Mutating a nanobody against a bacterial DNA alkylation repair enzyme

The starting design is a nanobody that sits on a largely helical face of its target, a bacterial DNA alkylation repair enzyme. All structures and outcomes here come from computation, and none has been measured. Residues are numbered sequentially along each chain.

Target sequence: MVDTTAPQIVGDYLYQHQEKLPLLFNYLHSSDLWERRIAIVATWTFIKHDEFAPTLKIAKLLLGDKHDLIHKAIGWMLREVYKKDANICKNFLRENYTQLPRTTLRYAIERMPESERLRYLKKEF

Starting nanobody: QVQLVESGGGLVQSGDSLRLSCTASGRTDIIVEMGWYRQAPGKRRELVADIDINGYEYYADSVKGRFTISRDNTKDTVYLQMNSLKPEDTAVYYCNAFYFLDFEKYWGKGTQVTVSS

Predicted structure:
């Protein structure tokens, strides 16, 4: 059974001990899918405090992951960034566009106005 | 399998209040976020408000200060208190639930809210 407790515990700990952020490398390189989910979802705590760099760094490192649940998790975290600061999210999408899984892109842009969302889907930004 | 059932819609006059509720059932795994969207005729479905499992609330600009979202995690139920209703709030209101296991949103069938001037 999966719950959000482990990512939030890890995220809260790392927020209080930011010199230990590199511990996420243990999770993002894991062969265990659930540990790779922790690596990206743990950054949610930072987003809630308006700190986006951990999310953007981990998201970029996980863009090559082949699992659909990781594509969705990255997309979800980018959507959370968008809710806080749309330009930061948009810059990430533009800079990494060719490496984004389509699912990740669709999740990340869900809150955009329809005309802008369609431009991102077609790479017309 | 997942069912979301909205209630509380109706016909009211401008300035009135309504309280919507929505209960999710059919799964026992964690719901990370519950929310309300609305769709007026000829328009795209738009976000009204959502609330995550930790109680963080997000509102569309058009409803800030008038609408309040809340959530009862023990009942998998989300509420929308809609105050100072305006005719432009007229729409079908859809509940959703976003589940952690599959990162998917599930939708209710909607409840009509009509605000006459």
């Amino acid at each position: 059974m999966v719950d959000t407790t482990a990512p939030q515990i890890v995220g809260d700990y790392l927020y209080q001990h930011q010199e230990k952020l590199p511990l996420l490398f243990n999770y993002l390189h894991s062969s265990d899918l659930w540990e790779r989910r922790i690596a990206i979802v743990a950054t949610w705590t930072f987003i809630k405090h308006d700190e986006f760099a951990p999310t953007l760094k981990i998201a970029k490192l996980l863009l090559g992951d082949k699992h659909d649940l990781i594509h969705k998790a990255i997309g979800w975290m980018l959507r959370e960034v968008y809710k806080k600061d749309a330009n930061i999210c948009k810059n990430f999408l533009r800079e990494n566009y060719t490496q984004l899984p389509r699912t990740t892109l669709r999740y990340a842009i869900e809150r955009m106005p329809e005309s802008e969302r369609l431009r991102y889907l077609k790479k017309e930004f | 399998q997942v069912q979301l059932v909205e209630s509380g819609g109706g016909l009211v006059q401008s300035g009135d209040s309504l309280r919507l509720s929505c209960t999710a059932s059919g799964r026992t795994d964690i719901i990370v976020e519950m929310g309300w969207y609305r769709q007026a005729p000829g328009k795209r479905r738009e976000l009204v408000a959502d609330i995550d499992i930790n109680g963080y609330e997000y509102y569309a600009d058009s409803v800030k200060g008038r609408f309040t979202i809340s959530r009862d995690n023990t009942k998998d139920t989300v509420y929308l208190q809609m105050n100072s209703l305006k005719p432009e709030d007229t729409a079908v209101y859809y509940c959703n639930a976003f589940y952690f296991l599959d990162f998917e949103k599930y939708w209710g069938k909607g409840t009509q809210v009509t605000v006459s001037s």

The binder's V32 in CDR1 and F98, F100 and F103 in CDR3 gather around the target's W76. Its acidic E33 and D50 pair with the target's K83 and R111, while CDR2 lies along the target's W44 and K48. Each step mutates the running best, initially the starting design, and is judged against it.

1. Problem: Tell me if E33→D/Y58→R compromises binding. The binder's E33, in CDR1, forms salt bridges with the target's K83 and R111, and Y58, in CDR2, rests against that same K83. Solution: Yes, predicted binding is badly compromised, and no reliable pose emerges. The shorter aspartate may not reach its partners, and arginine may be repelled by the lysine, but the two effects cannot be separated.

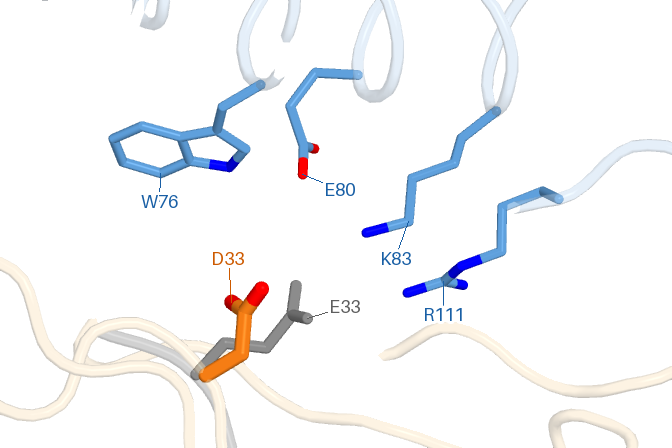
E33→D overlaid on the earlier pose, with the old side chain gray, the new one orange and the target's W76, E80, K83 and R111 blue. The close-ups each come from a single predicted structure, whose polar contacts are dashed; only those that persist from model to model count as bonds in the text.

2. Problem: Does I30→G/F98→W/F103→W weaken the interaction? The binder's I30 grazes the target's T4, F98 leans on W76, and F103 nestles among the target's R37, V41, L69, K72, A73 and W76. Solution: Yes, the modelled interaction is much weaker, and its geometry is uncertain. Two bulkier rings may crowd W76, though no single mutation can be blamed.

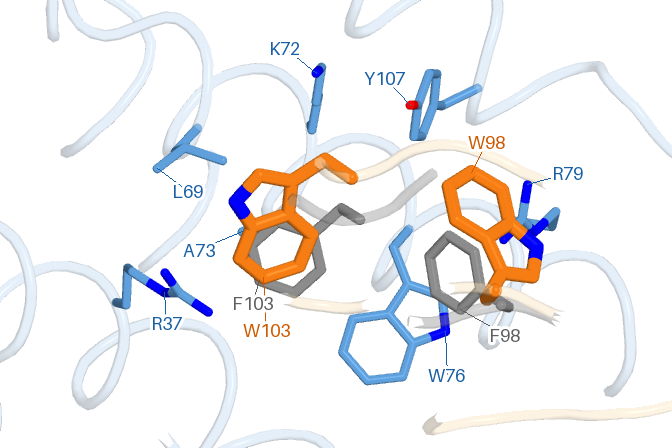
F103→W and F98→W overlaid on the earlier pose, near the target's K72, W76 and Y107.

3. Problem: Does F103→G do anything to binding at all? This CDR3 ring fills the pocket beside the target's W76, and its backbone hydrogen-bonds to the target's Y107. Solution: Yes, it weakens predicted binding and leaves no trustworthy pose. Glycine probably empties the pocket and makes the loop floppier.

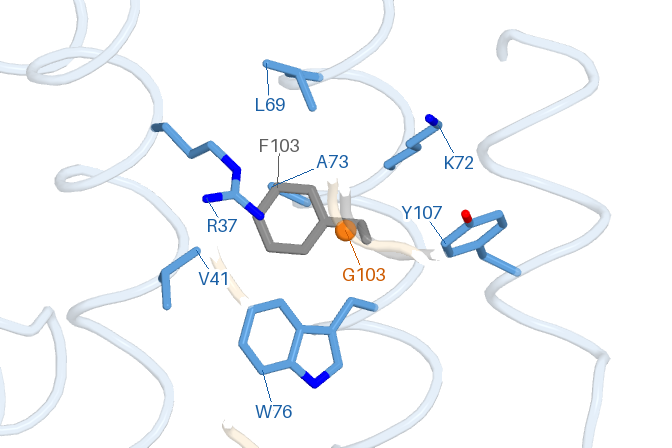
F103→G among the target's R37, V41, L69, K72, A73, W76 and Y107.

4. Problem: Tell me if N54→L/F98→H compromises binding. The binder's N54, in CDR2, only brushes the target's Q8, W44 and K48, while F98 lies against W76. Solution: Yes, computed binding falls sharply, and the binder cannot be placed with confidence. The smaller, more polar histidine may suit the tryptophan poorly, although leucine could share the blame.

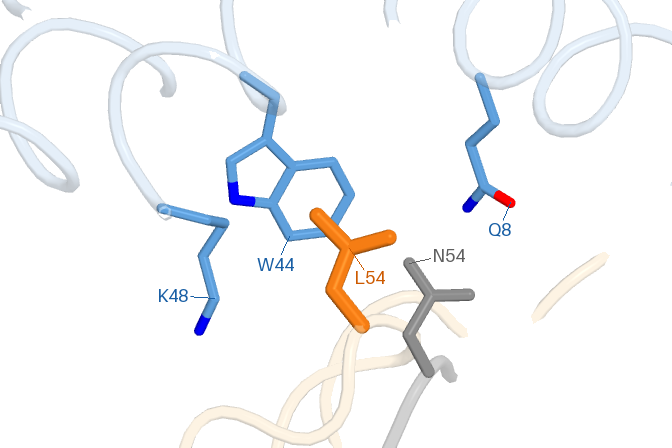
N54→L beside the target's Q8, W44 and K48.

5. Problem: Does F98→I, which replaces a binder ring resting on the target's W76, weaken the interaction? Solution: Yes, the interaction is predicted to weaken, and the pose is unreliable. Isoleucine is still hydrophobic, so the flat shape of phenylalanine appears to matter too.

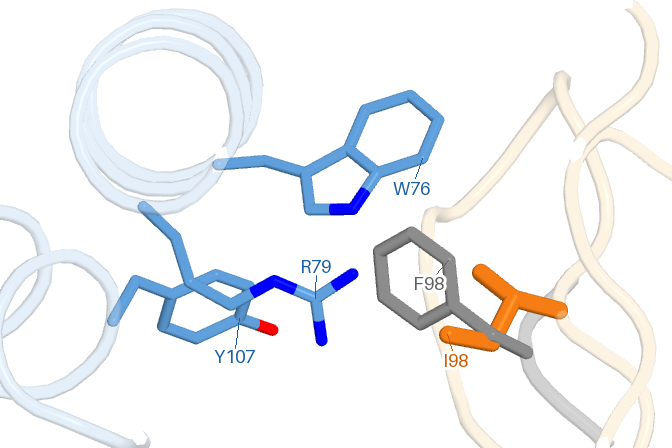
F98→I near the target's W76, R79 and Y107.

6. Problem: Does D52→S/E104→L do anything to binding at all? The binder's D52, in CDR2, touches the target's W44, and E104, in CDR3, forms a salt bridge with the target's K72. Solution: Yes, it greatly weakens predicted binding, with no dependable pose. Removing two acids from a binder that faces many lysines and arginines is a plausible cause.

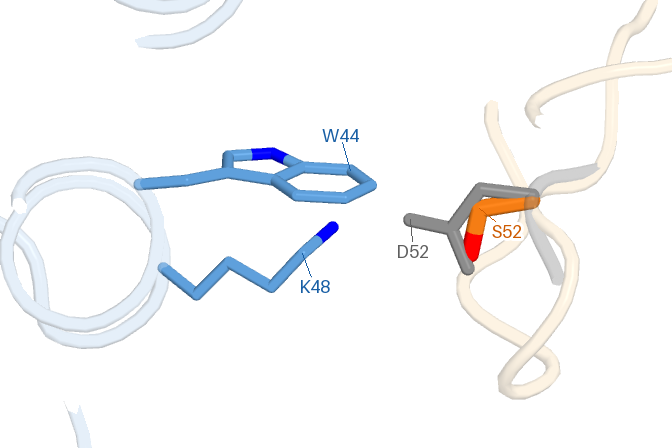
D52→S overlaid on the earlier pose, beside the target's W44 and K48.

7. Problem: Tell me if F98→W alone compromises binding. The binder's phenylalanine here meets the target's W76. Solution: Yes, modelled binding drops and the pose is in doubt, though the loss is smaller than in step 2. Since both isoleucine and tryptophan fall short, this spot seems to need a flat ring of about phenylalanine's size.

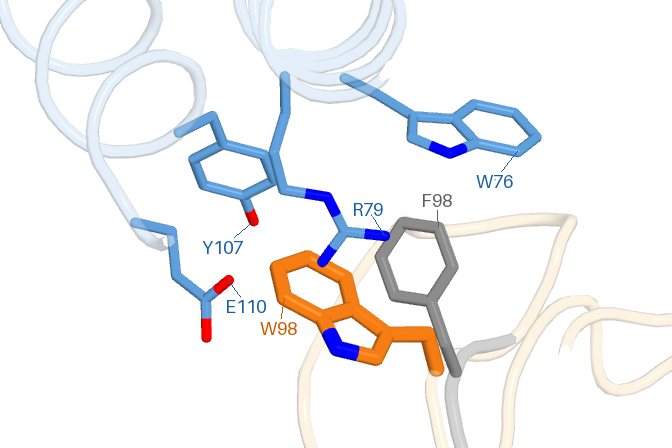
F98→W near the target's W76, R79, Y107 and E110.

8. Problem: Does D29→S/N54→F weaken the interaction? The binder's D29, in CDR1, has no lasting target contact, and N54 skims the target's Q8, W44 and K48. Solution: No, the predicted interaction tightens, and this becomes the running best. F54 settles against all three residues, while S29 just reaches the target's D3. The binder's I53 gains contact with the target's W44, F98 with Y107 and F100 with W34, while its Y58 leaves K83 and L101 leaves W34. The new ring probably helps by covering exposed surface, but losing an acid near D3 may also contribute.

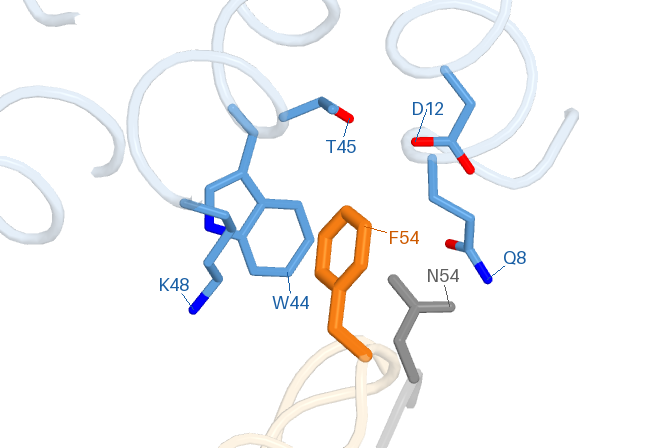
N54→F with the target's Q8, D12, W44, T45 and K48.

9. Problem: Does Y58→L/F98→A do anything to binding at all? The binder's Y58 now only grazes the target's R111, and F98 contacts the target's W76 and Y107. Solution: Yes, computed binding is far weaker, and no convincing pose remains. Alanine likely leaves a gap by those two rings, in keeping with earlier losses at 98, though leucine's share is unknown.

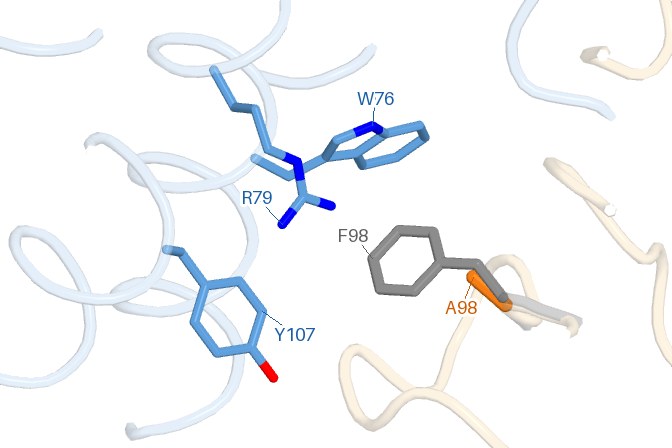
F98→A overlaid on the earlier pose, near the target's W76, R79 and Y107.

10. Problem: Tell me if I53→V/F54→L/F100→I compromises binding. The binder's I53 and F54 both cover the target's Q8 and W44, and F54 also reaches K48. Its F100 sits against the target's P7, W34 and V41. Solution: Yes, predicted binding is compromised. V53 keeps only W44, and L54 makes only glancing contact. I100 shifts to the target's T4 but retains the backbone hydrogen bond to R37. Together, the three smaller side chains seem to cover too little surface.

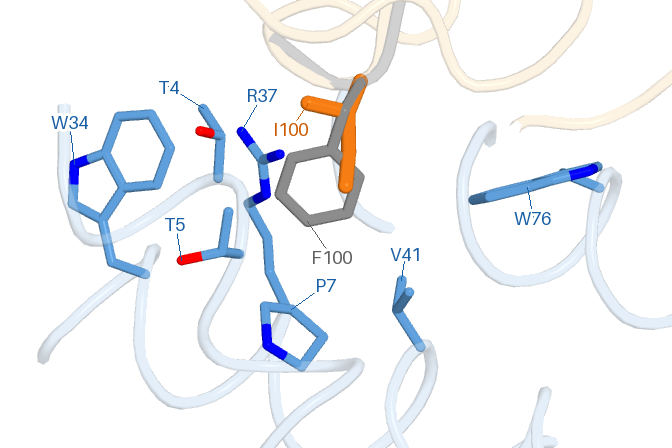
F100→I near the target's T4, P7, W34, R37, V41 and W76.

11. Problem: Does S29→R/D102→I weaken the interaction? The binder's S29 lightly touches the target's D3, and D102, in CDR3, brushes the target's L69 and K72. Solution: Yes, the modelled interaction weakens greatly, with no credible pose. Such faint contacts do not explain the loss, though the added net positive charge or a reshaped CDR3 might.

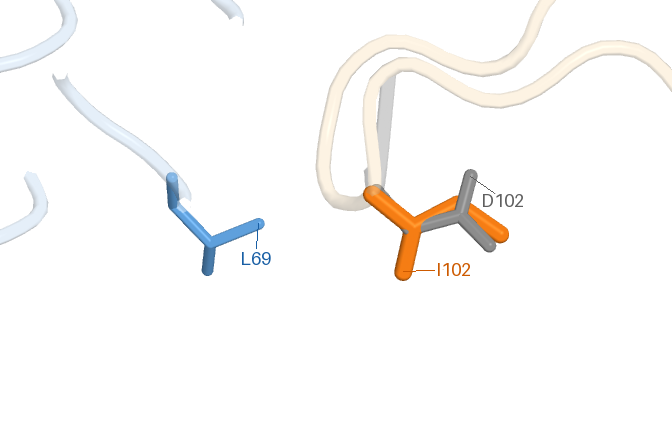
D102→I beside the target's L69.

12. Problem: Does F103→L do anything to binding at all? The binder's ring touches the target's R37, V41, L69, K72, A73 and W76. Solution: Yes, it greatly strengthens predicted binding, giving a new running best. L103 keeps K72, A73, W76 and the backbone hydrogen bond to Y107, while giving up the other three contacts. The binder's D102 gains a backbone hydrogen bond to the target's K72, and its I30 now rests on T4. Given the glycine result, the pocket seems to need a hydrophobic side chain, with leucine letting the loop seat better than phenylalanine does.

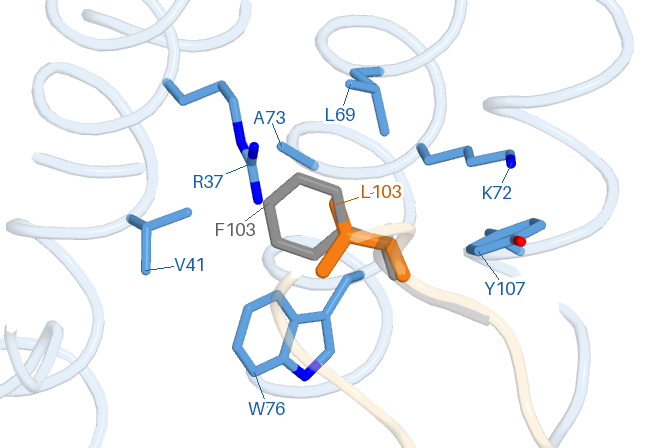
F103→L among the target's R37, V41, L69, K72, A73, W76 and Y107.

13. Problem: Tell me if I30→G/I53→Y/F100→Q compromises binding. The binder's I30 lies along the target's T4, T5 and A6, and I53 covers Q8 and W44. Its F100 touches the target's D3, P7, W34, R37, V41 and W76. Solution: It doesn't; predicted binding strengthens, and this is now the running best. G30 makes no steady contact, and Y53 keeps Q8 and W44. Q100 trades the ring's packing for a hydrogen bond to Q8 and retains the backbone bond to R37. The binder's L101 regains the target's W34, while F54 lets go of Q8. A polar group may suit this rim of the site, but the gain belongs to the three mutations jointly.

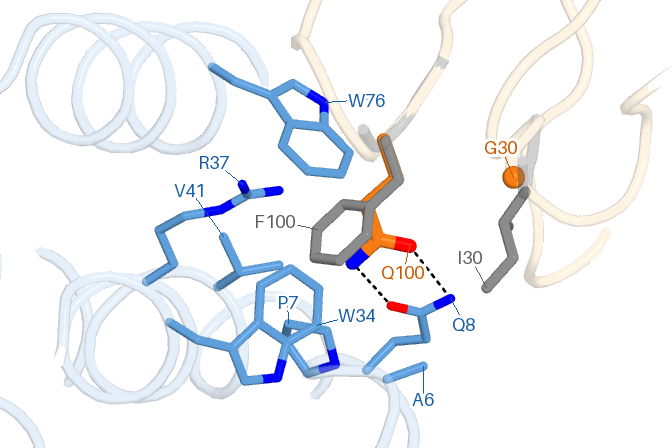
F100→Q and I30→G near the target's A6, P7, Q8, W34 and R37.

14. Problem: Does D52→E/F98→I/L103→R weaken the interaction? The binder's D52 touches the target's W44, pairs with K48 and lies near the like-charged E80. Its F98 contacts the target's W76 and Y107, and L103 meets K72, A73 and W76. Solution: Yes, the computed interaction is far weaker, and the pose is unresolved. F98→I was already unfavorable alone, and arginine probably adds a penalty by bringing positive charge into a hydrophobic pocket next to K72.

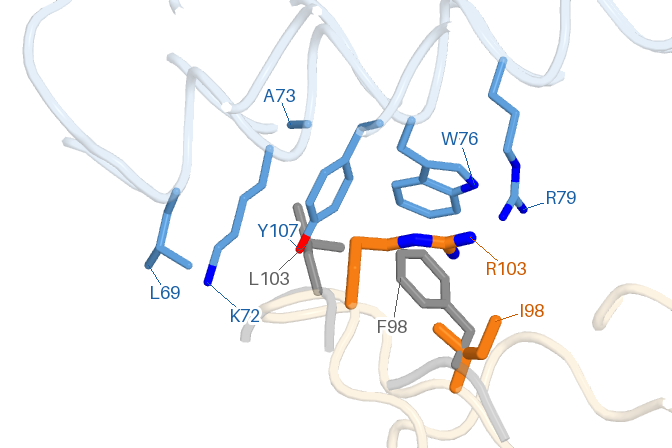
L103→R and F98→I near the target's K72, A73, W76 and Y107.

15. Problem: Does V32→L/Q100→Y/K105→H do anything to binding at all? The binder's V32 touches the target's W44 and W76, and Q100 hydrogen-bonds to Q8. Its K105, in CDR3, forms a salt bridge with the target's E110, close to R79 and R111. Solution: Yes, predicted binding weakens sharply. L32 keeps both tryptophans, Y100 exchanges the Q8 bond for packing on D3, T4, P7 and R37, and H105 holds E110 by a hydrogen bond in place of the salt bridge. The binder's D50 also loses the target's K83, and its framework Y37 loses E110. These polar losses may outweigh new contacts such as a salt bridge from the binder's E33 to R79.

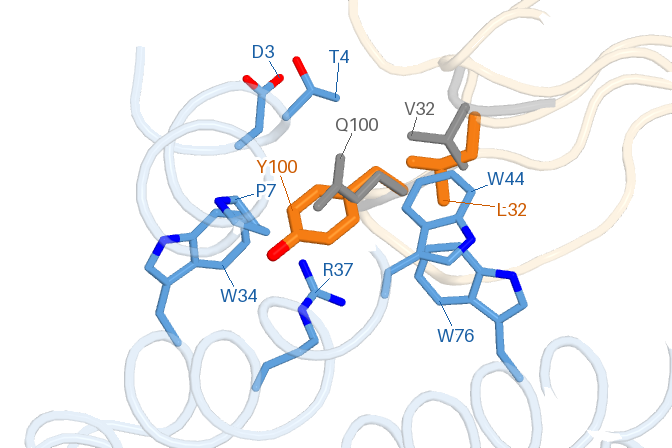
Q100→Y and V32→L near the target's D3, P7, R37, W44 and W76.

16. Problem: Tell me if E33→R/L101→Y compromises binding. The binder's E33 pairs with the target's K83 and R111, and L101, in CDR3, rests on the target's W34 with a backbone hydrogen bond to R37. Solution: Yes, modelled binding suffers heavily. R33 loses both salt bridges and faces the target's positive R79 and R111, and the binder's D50 and Y58 lose K83. Y101 keeps W34 and hydrogen-bonds to D3, but drops the R37 bond. Charge reversal is the likeliest cause, though it is not tested alone.

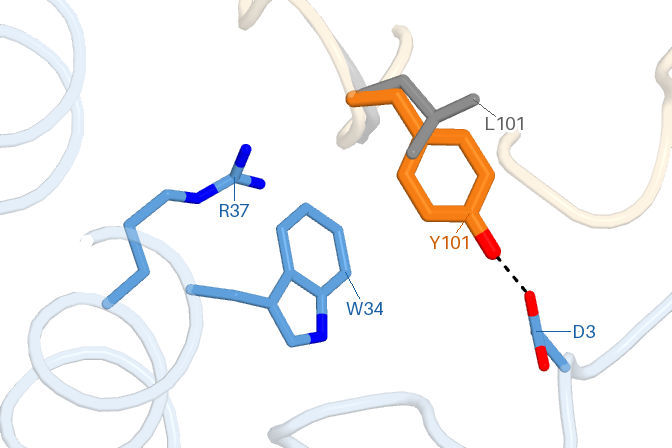
L101→Y beside the target's D3, W34 and R37.

17. Problem: Does V32→Y weaken the interaction? This small CDR1 side chain of the binder touches the target's W44 and W76. Solution: Yes, the predicted interaction is much weaker. Y32 keeps W76 and hydrogen-bonds to W44, but the binder's D52 and Y53 lose W44, and Y53 also loses Q8. Despite some new contacts nearby, the large ring appears to push CDR2 out of place.

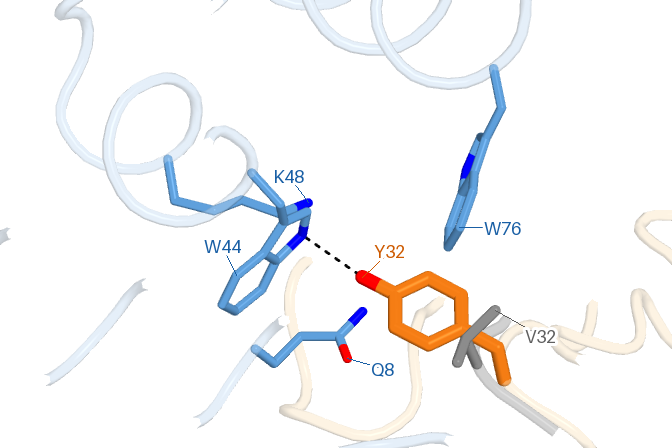
V32→Y with the target's Q8, W44, K48 and W76.

The best design overall comes from step 13 and carries D29→S/I30→G/I53→Y/N54→F/F100→Q/F103→L. It is predicted to bind far better than the starting design, with a confidently modelled interface.

Final nanobody: QVQLVESGGGLVQSGDSLRLSCTASGRTSGIVEMGWYRQAPGKRRELVADIDYFGYEYYADSVKGRFTISRDNTKDTVYLQMNSLKPEDTAVYYCNAFYQLDLEKYWGKGTQVTVSS

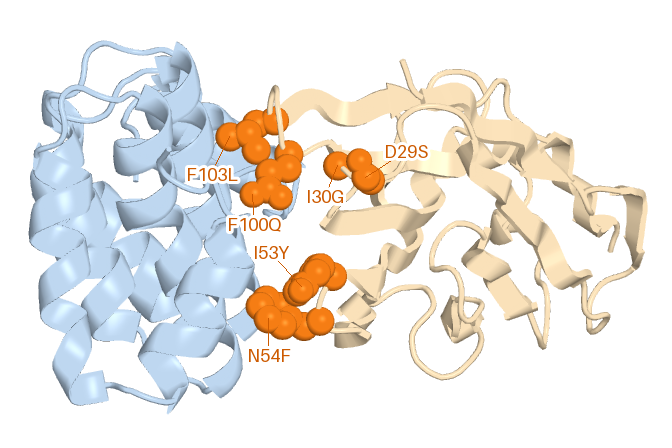
The whole final complex, with the target pale blue, the binder pale orange and the side chains that differ from the start shown as orange spheres.

The predictions favor a close hydrophobic fit around the target's W76, with phenylalanine at binder position 98, leucine at 103 and a small valine at 32. These preferences have the firmest support, because each position is mutated alone. Evidence from combined mutations favors aromatic side chains at binder positions 53 and 54 over the target's W44, and glutamine at 100 reaching the target's Q8, with the CDR3 backbone bonded to the target's R37 and Y107.

Around that core, the predictions favor matching charges. The binder's E33 and D50 meet the target's K83 and R111, its D52 meets K48, its E104 meets K72 and its K105 meets E110. They argue against replacing F98, emptying position 103, putting a large ring at 32, removing the interface acids or placing arginine opposite the target's basic residues.